Reading a minibinder interface on an Oligella nucleotidyltransferase domain

The starting design is a 94-residue minibinder that lays its third and fourth helices against a nucleotidyltransferase domain from Oligella. Every structure and outcome here is computed by a predictive model, with nothing measured experimentally.

Target sequence: MKPSELLKQNYSKLLELFAKYPEIEKARVFGSVSRGEDTEDSDLDIMITYPVGTCLFTLGGLQNDIEELFPSIKIDLINERHYPDTATSLMNLIYERKH

Starting design: SEEERMREQLKEAIRFFERKGYYELARQLRNYLERGKTSDEELESIKQHFLEIDIKIEEELEKGENREELARDAYLLRNYAILIYKMKKWELQQ

Predicted starting complex, target first:
């Protein structure tokens, strides 16, 4: 099953994982999944936003939880702050923390 | 095996930190590699080193120079933190 199909099936569970970690402010899907070009061998590429000073081991917990939700796919979490600004317009915002 | 893969990745992390001049962190990670376990106090020291390095990278990124190299360093640092998290989880399951 493609990552895009697995994402659709487990969308609410994924959002619950982001909500579990208060440091996570936003999440976006990018790469082949966001372009509609994914195959069964594709990664699930997720860009996240979190403040400077966040404990990076929080991201270890988040990564592990997402991998348990999607055990057949490679999960790549990337910090939006380090990504070229112009690329974010090509990404699907899937989570934004309310205040 | 999963353990062997994680141990090889830890060796890569140690070389990275040595190359960047973070010798105390590299020493602490080498101890973890050799012993196969870490105390809570030792793990908190490792976490603190990672935090300090991450903040330093973010400060350098604000200067606007070497953005591609700094972003790669931040990406590697994050992946090594995830590695250490997973290794600690593996240790606690033994």
């Amino acid at each position: 099953m493609k990552p895009s199909e697995l994402l659709k099936q487990n969308y609410s569970k994924l959002l619950e994982l982001f909500a579990k970690y208060p440091e996570i402010e936003k999440a976006r899907v990018f790469g082949s999944v966001s372009r509609g070009e994914d195959t069964e061998d594709s990664d699930l590429d997720i860009m996240i936003t979190y403040p400077v000073g966040t404990c990076l081991f929080t991201l270890g917990g988040l990564q592990n939880d997402i991998e348990e939700l999607f055990p057949s796919i490679k999960i790549d979490l990337i910090n939006e702050r380090h990504y070229p600004d112009t690329a974010t317009s090509l990404m699907n915002l899937i989570y934004e923390r309310k205040h | 095996s999963e353990e062997e893969r994680m141990r090889e990745q830890l060796k890569e992390a140690i070389r990275f930190f040595e190359r960047k001049g973070y010798y105390e962190l590299a020493r602490q990670l080498r101890n973890y590699l050799e012993r196969g376990k870490t105390s809570d106090e030792e793990l908190e020291s490792i976490k603190q080193h990672f935090l300090e390095i991450d903040i330093k990278i973010e400060e350098e990124l604000e200067k606007g120079e070497n953005r591609e190299e700094l972003a790669r360093d931040a990406y590697l640092l994050r992946n090594y933190a995830i590695l250490i998290y997973k290794m600690k989880k593996w240790e606690l399951q033994q």

The binder's third helix runs from Lys47 and Phe50, against target Phe57, to Glu58 and Leu61, against target His82. Its fourth helix follows the target helix spanning Leu56 to Glu68 and also reaches the strand carrying target Asp76 and Ile78. Salt bridges join binder Glu58, Arg78, Lys86 and Lys89 to target Arg81, Asp76, Glu67 and Glu68, respectively. Each variant alters the binder and is compared with the running best, initially this design.

1. Phe50Tyr + Lys86Leu + Lys89Asn. Phe50 rests on target Phe57, while the lysines pair with target Glu67 and Glu68. Predicted affinity is much lower. Tyr50 shifts to target Leu56, Leu86 meets target Asn64, and Asn89 only grazes that asparagine. Losing both salt bridges at once may be costly, although the altered packing at position 50 could also contribute.

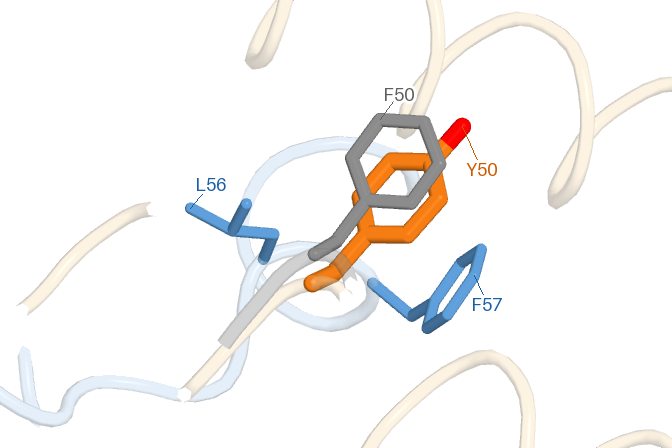
Phe50Tyr beside target Leu56 and Phe57, with the old side chain gray, the new one orange and target residues blue. In every panel, a dashed line is a polar contact in that particular model; a bond that most other predictions lack is treated as absent in the text.

2. Ala71Glu + Tyr75Trp + Leu77His. Ala71 brushes target His82, Tyr75 hydrogen-bonds to target Asp76 and leans on target Ile78, and Leu77 contacts target Leu56. The score is essentially unchanged, so the running best stays. Glu71 now lies against target His82, but Trp75 and His77 scarcely reach the old partners. Either these positions are tolerant, or new packing elsewhere, including on target Phe57 and Leu59, offsets the losses.

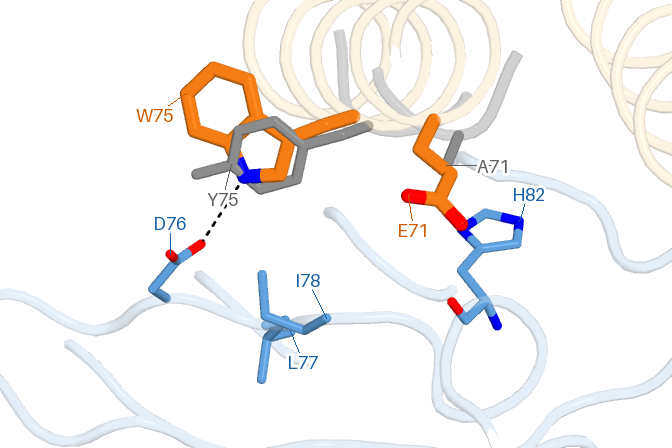
Tyr75Trp and Ala71Glu with target Asp76, Leu77, Ile78 and His82.

3. Arg78Gly + Ala81Asn + Ile82His. Besides its salt bridge, Arg78 contacts target Leu59 and Leu77 and hydrogen-bonds to the latter's backbone. Ala81 sits against target Leu56 and Phe57, and Ile82 covers target Gly60 and Gln63. This variant is inferior by the score. Gly78 makes no lasting contact, Asn81 gains a hydrogen bond to the backbone of target Leu56 but leaves Phe57, and His82 retains only target Gln63. Reduced nonpolar packing is a likely cause, and glycine also tends to destabilize helices.

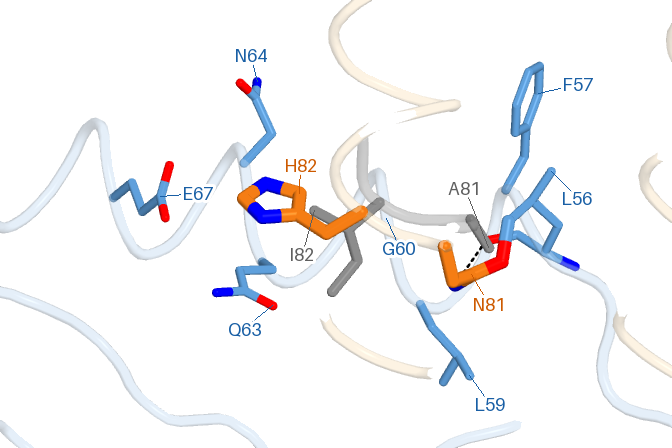
Ile82His and Ala81Asn along the target helix, including Leu56, Phe57, Gly60 and Gln63.

4. Phe50Leu + Leu77Tyr + Ala81Asp. The three original residues share the patch formed by target Leu56 and Phe57. The result is a large drop in predicted affinity. Leu50 only skims target Leu56, Tyr77 has no stable partner, and Asp81 presses on that same leucine. A carboxylate gives up favorable contacts with water when it meets a hydrocarbon surface, which may add to the cost of the thinner packing.

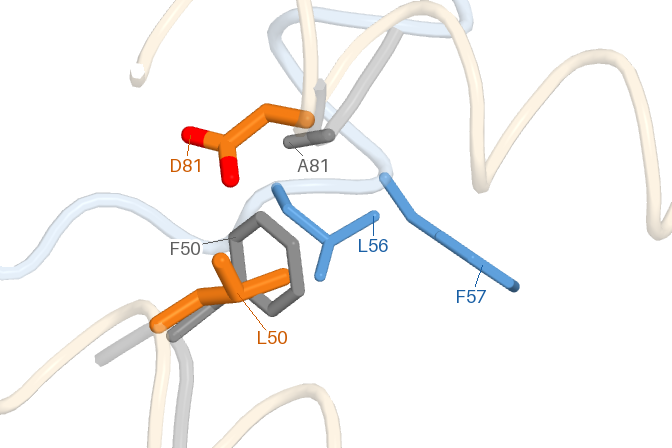
Ala81Asp and Phe50Leu near target Leu56 and Phe57.

5. Lys47Glu + Leu61Lys + Ile84Glu. Lys47 and Ile84 both touch target Phe57, and Leu61 lies on target His82. By the score, the variant is far inferior. The model cannot place the binder with confidence, so no new contacts can be read. Replacing two hydrophobic contact residues with charged ones is a plausible, but unconfirmed, explanation.

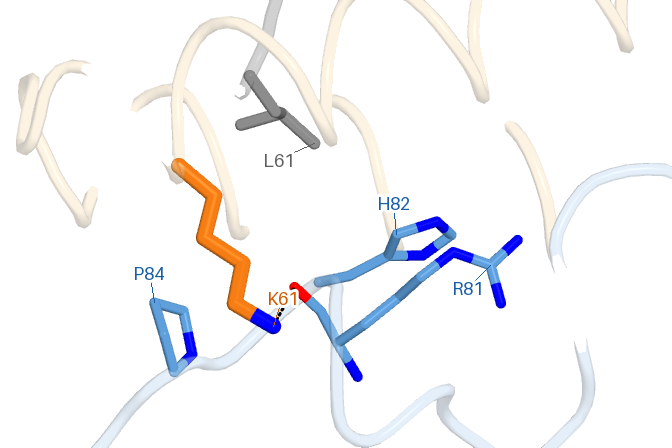
Leu61Lys with target Arg81, His82 and Pro84.

6. Ile46Leu + Asp54Ala + Ala81Glu. Ile46 is at the fringe of target Phe57, Asp54 contacts target Leu56, and Ala81 touches both. Predicted affinity falls sharply. Leu46 and Ala54 hold no consistent contacts, while Glu81 lies on target Leu56. Binder Leu77 loses that leucine and Ile82 loses target Gly60, suggesting that a long, charged side chain at 81 disturbs its neighbors.

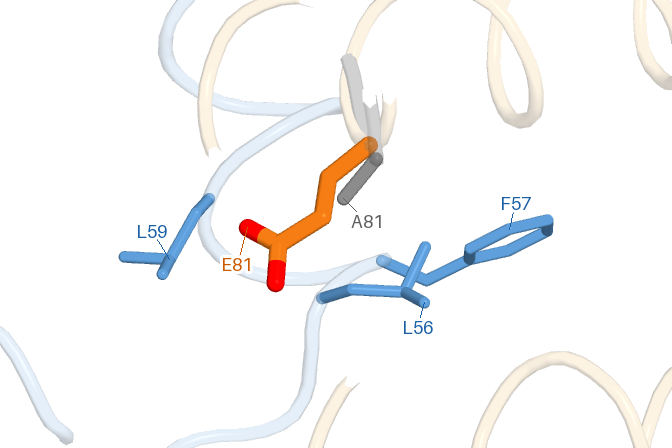
Ala81Glu beside target Leu56, Phe57 and Leu59.

7. Lys47Tyr + Tyr85Gln. Lys47 leans on target Phe57, and Tyr85 spreads over target Gly60, Gly61 and Asn64. The pair proves inferior by the score. Both new side chains contact target Phe57, and position 85 no longer covers the glycines. Glycines leave a flat stretch of exposed helix backbone, which a broad ring probably fits better than glutamine does.

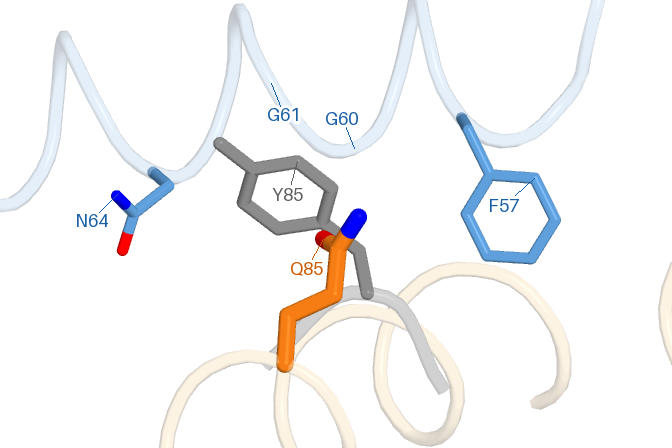
Tyr85Gln with target Phe57, Gly60, Gly61 and Asn64.

8. Leu43Tyr + Leu51Asn + Arg78Leu. Leu43 has no regular partner, Leu51 touches target Gly53, and Arg78 contacts target Leu59, Asp76 and Leu77. Predicted affinity is higher, and all three substitutions enter the running best. Tyr43 reaches target Phe57, Asn51 lightly touches target Gly53 and Thr54, and Leu78 keeps only target Leu59. The salt bridge at 78 is thus dispensable here. Leucine may supply the useful packing without confining a charged group, though the gain belongs to the set.

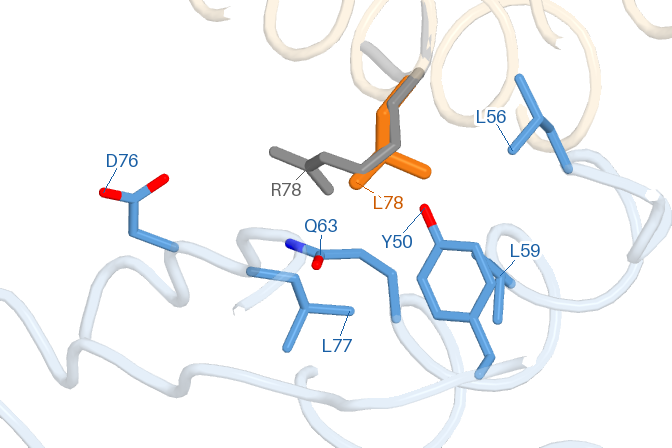
Arg78Leu amid target residues including Leu56, Leu59, Asp76 and Leu77.

9. Phe50Val + Lys86Ser. Phe50 contacts target Phe57, and Lys86 pairs with target Glu67. The variant is superior by the score and becomes the running best. Val50 still meets target Phe57, and Ser86 hydrogen-bonds to target Asn64. Binder Asn51 now lies against target Cys55 and hydrogen-bonds to the backbone of target Leu56, while Tyr43 loses target Phe57. Shorter side chains may let the helices settle into these polar contacts, but neither substitution is tested alone.

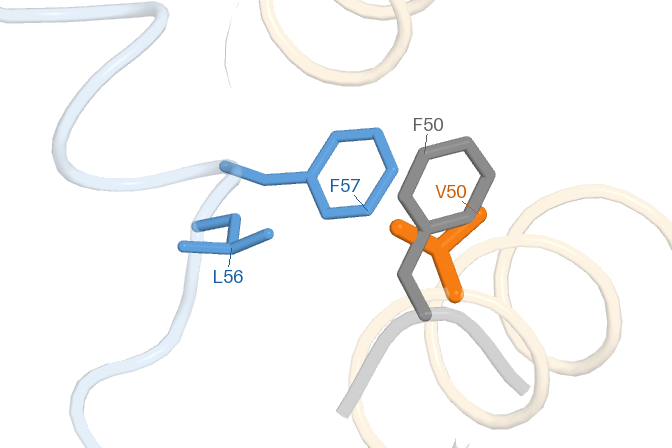
Phe50Val next to target Leu56 and Phe57.

10. Leu78Met + Tyr85Phe. Leu78 rests on target Leu59, and Tyr85 on target Gly60, Gly61 and Asn64. Predicted affinity holds about level, and neither substitution is kept. Met78 adds target Leu77, while Phe85 preserves the tyrosine's contacts. This suggests that position 78 accepts either hydrophobic chain, and that the ring at 85 matters more than its hydroxyl.

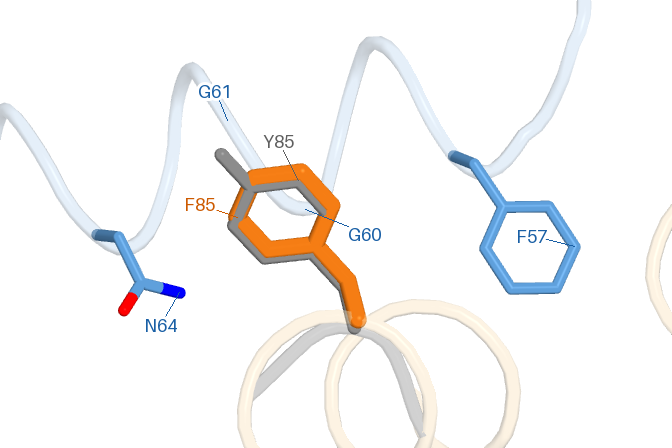
Tyr85Phe with target Phe57, Gly60, Gly61 and Asn64.

11. Tyr75Phe + Ala81Glu. Tyr75 hydrogen-bonds to target Asp76 and contacts target Ile78, and Ala81 adjoins target Leu56 and Phe57. The combination is markedly inferior by the score. Phe75 keeps only the isoleucine. Glu81 retains both partners and hydrogen-bonds to the backbone of target Gly60, but binder Glu58 and Leu61 lose their packing on target His82. Since variant 2 lost the hydrogen bond at 75 without a net penalty, Glu81 is the stronger suspect.

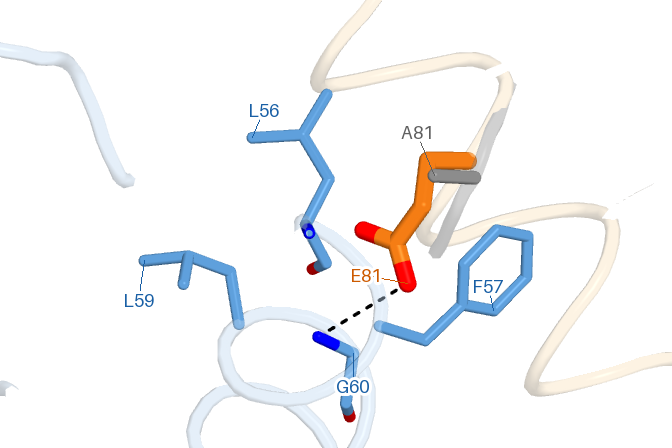
Ala81Glu with target Leu56, Phe57, Leu59 and Gly60.

12. Glu58Arg + Ala71Lys. Glu58 pairs with target Arg81, hydrogen-bonds to target His82 and contacts target Val52. Ala71 now sits on target Tyr83. Predicted affinity is far lower. Arg58 brings a positive charge close to target Arg81, and Lys71 makes only glancing contact with target His82 and Pro84. Turning an attraction into a repulsion is the most likely cause.

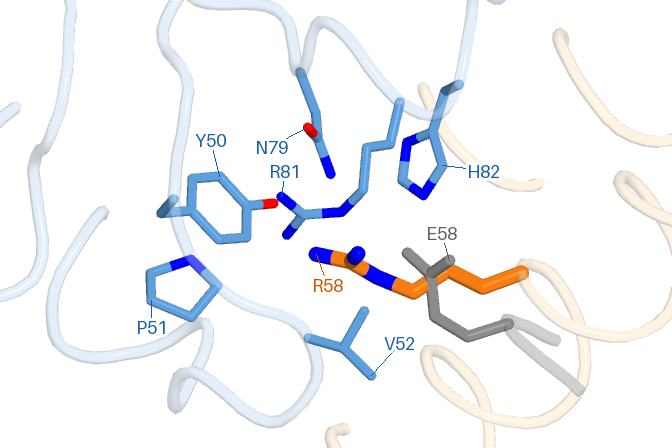
Glu58Arg among target residues including Val52, Asn79, Arg81 and His82.

13. Lys47Arg + Ala81Ile + Ser86Thr. Lys47 touches target Phe57, Ala81 touches target Leu56 and Phe57, and Ser86 hydrogen-bonds to target Asn64. The score rates this variant far inferior. Each replacement keeps those contacts, yet binder Asn51 loses target Cys55 and its hydrogen bond, and binder Leu77 leaves target Leu56. Isoleucine is nonpolar like the patch it faces, so its extra bulk may be what displaces the neighbors.

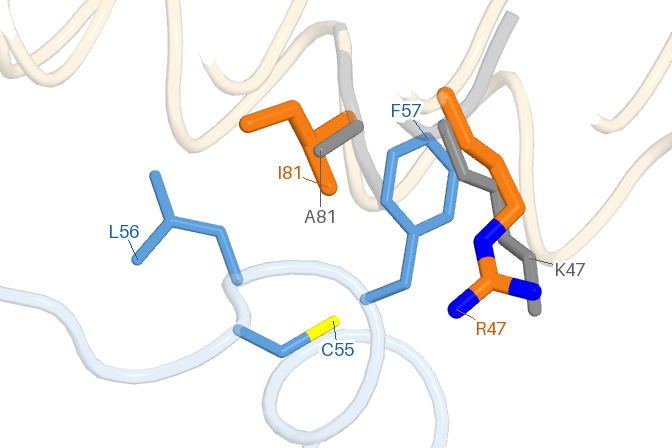
Ala81Ile and Lys47Arg near target Cys55, Leu56 and Phe57.

14. Leu78Ser + Ala81Leu. Leu78 contacts target Leu59, while Ala81 faces target Leu56 and Phe57. Again the outcome is a steep decline in predicted affinity. Ser78 finds no persistent partner. Leu81 keeps both of the alanine's, but packing on target His82 and Tyr83 recedes. A gap at 78 and crowding at 81 could both contribute.

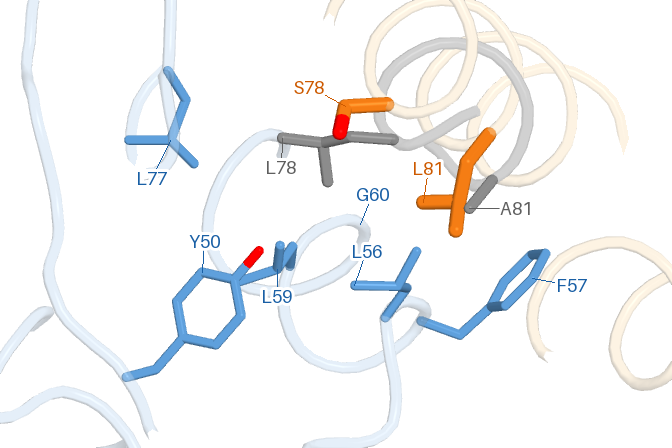
Ala81Leu and Leu78Ser with target residues including Leu56, Phe57, Leu59 and Leu77.

15. Ala71His + Ala81Ser + Tyr85Lys. The alanines contact target Tyr83 and the Leu56 and Phe57 patch, respectively, and Tyr85 covers target Gly60, Gly61 and Asn64. This set is heavily inferior by the score. His71 hydrogen-bonds to the backbone of target His82, Ser81 keeps the alanine's partners, and Lys85 reaches only target Gly60. Losing the ring probably hurts, as in variant 7. Serine is small, so any cost at 81 would more likely come from polarity than size.

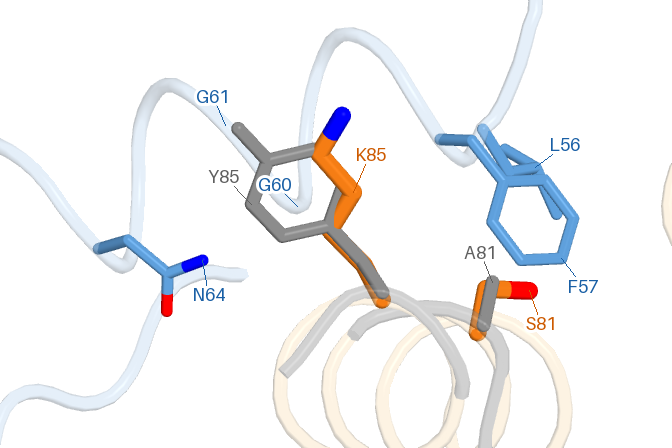
Tyr85Lys and Ala81Ser with target Leu56, Phe57, Gly60, Gly61 and Asn64.

16. Lys47Asp + Glu58Asp. Lys47 lies against target Phe57, and Glu58 engages target Val52, Arg81 and His82. Predicted affinity comes out lower. Asp47 still touches target Phe57. Asp58 preserves the salt bridge and hydrogen bond but no longer packs against target Val52 or His82. Glutamate's extra methylene may therefore matter, although an acid beside the target's aromatic ring could also explain the loss.

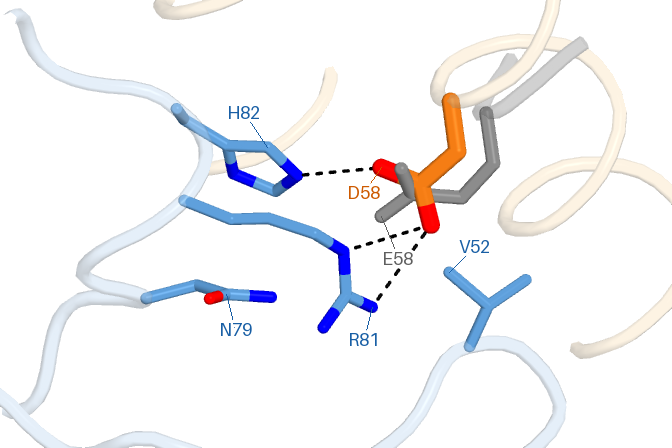
Glu58Asp with target Val52, Asn79, Arg81 and His82.

The overall best is variant 9, which carries Leu43Tyr + Phe50Val + Leu51Asn + Arg78Leu + Lys86Ser. It is far superior to the starting design by the score, and its interface is predicted with confidence.

Final design: SEEERMREQLKEAIRFFERKGYYELARQLRNYLERGKTSDEEYESIKQHVNEIDIKIEEELEKGENREELARDAYLLLNYAILIYSMKKWELQQ

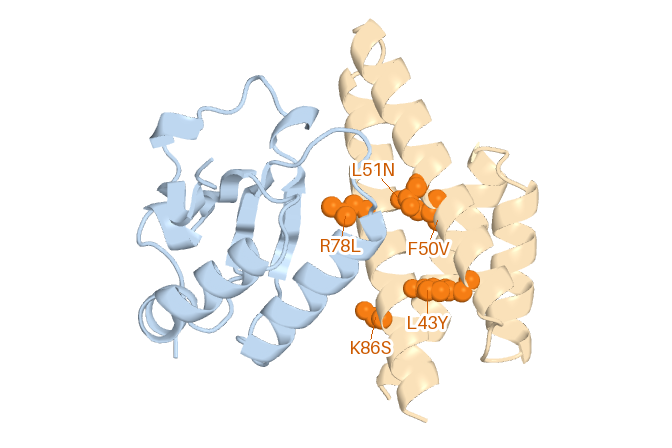
The final complex, with the target pale blue, the binder pale orange and side chains that differ from the start as orange spheres.

Because substitutions were tested in groups, each preference is an inference. The predictions favor close, largely nonpolar packing around target Leu56, Phe57 and Leu59. Binder position 81 seems to need alanine, since every variant replacing it fares worse. Around it, the best design uses Val50, Leu77, Ile84 and Lys47, with leucine at 78, where methionine appears equally suitable. Target Gly60 and Gly61 appear to want an aromatic ring at binder position 85, with Ile82 alongside.

At the polar margins, the predictions favor binder Glu58 against target Arg81 and His82, supported by Leu61. The best design also pairs Asn51 with the backbone of target Leu56, Ser86 with target Asn64, and Lys89 with target Glu68. They disfavor bulk or polarity at 81, glycine or serine at 78, loss of the ring at 85, a positive charge at 58, and new acidic side chains against target Leu56 and Phe57.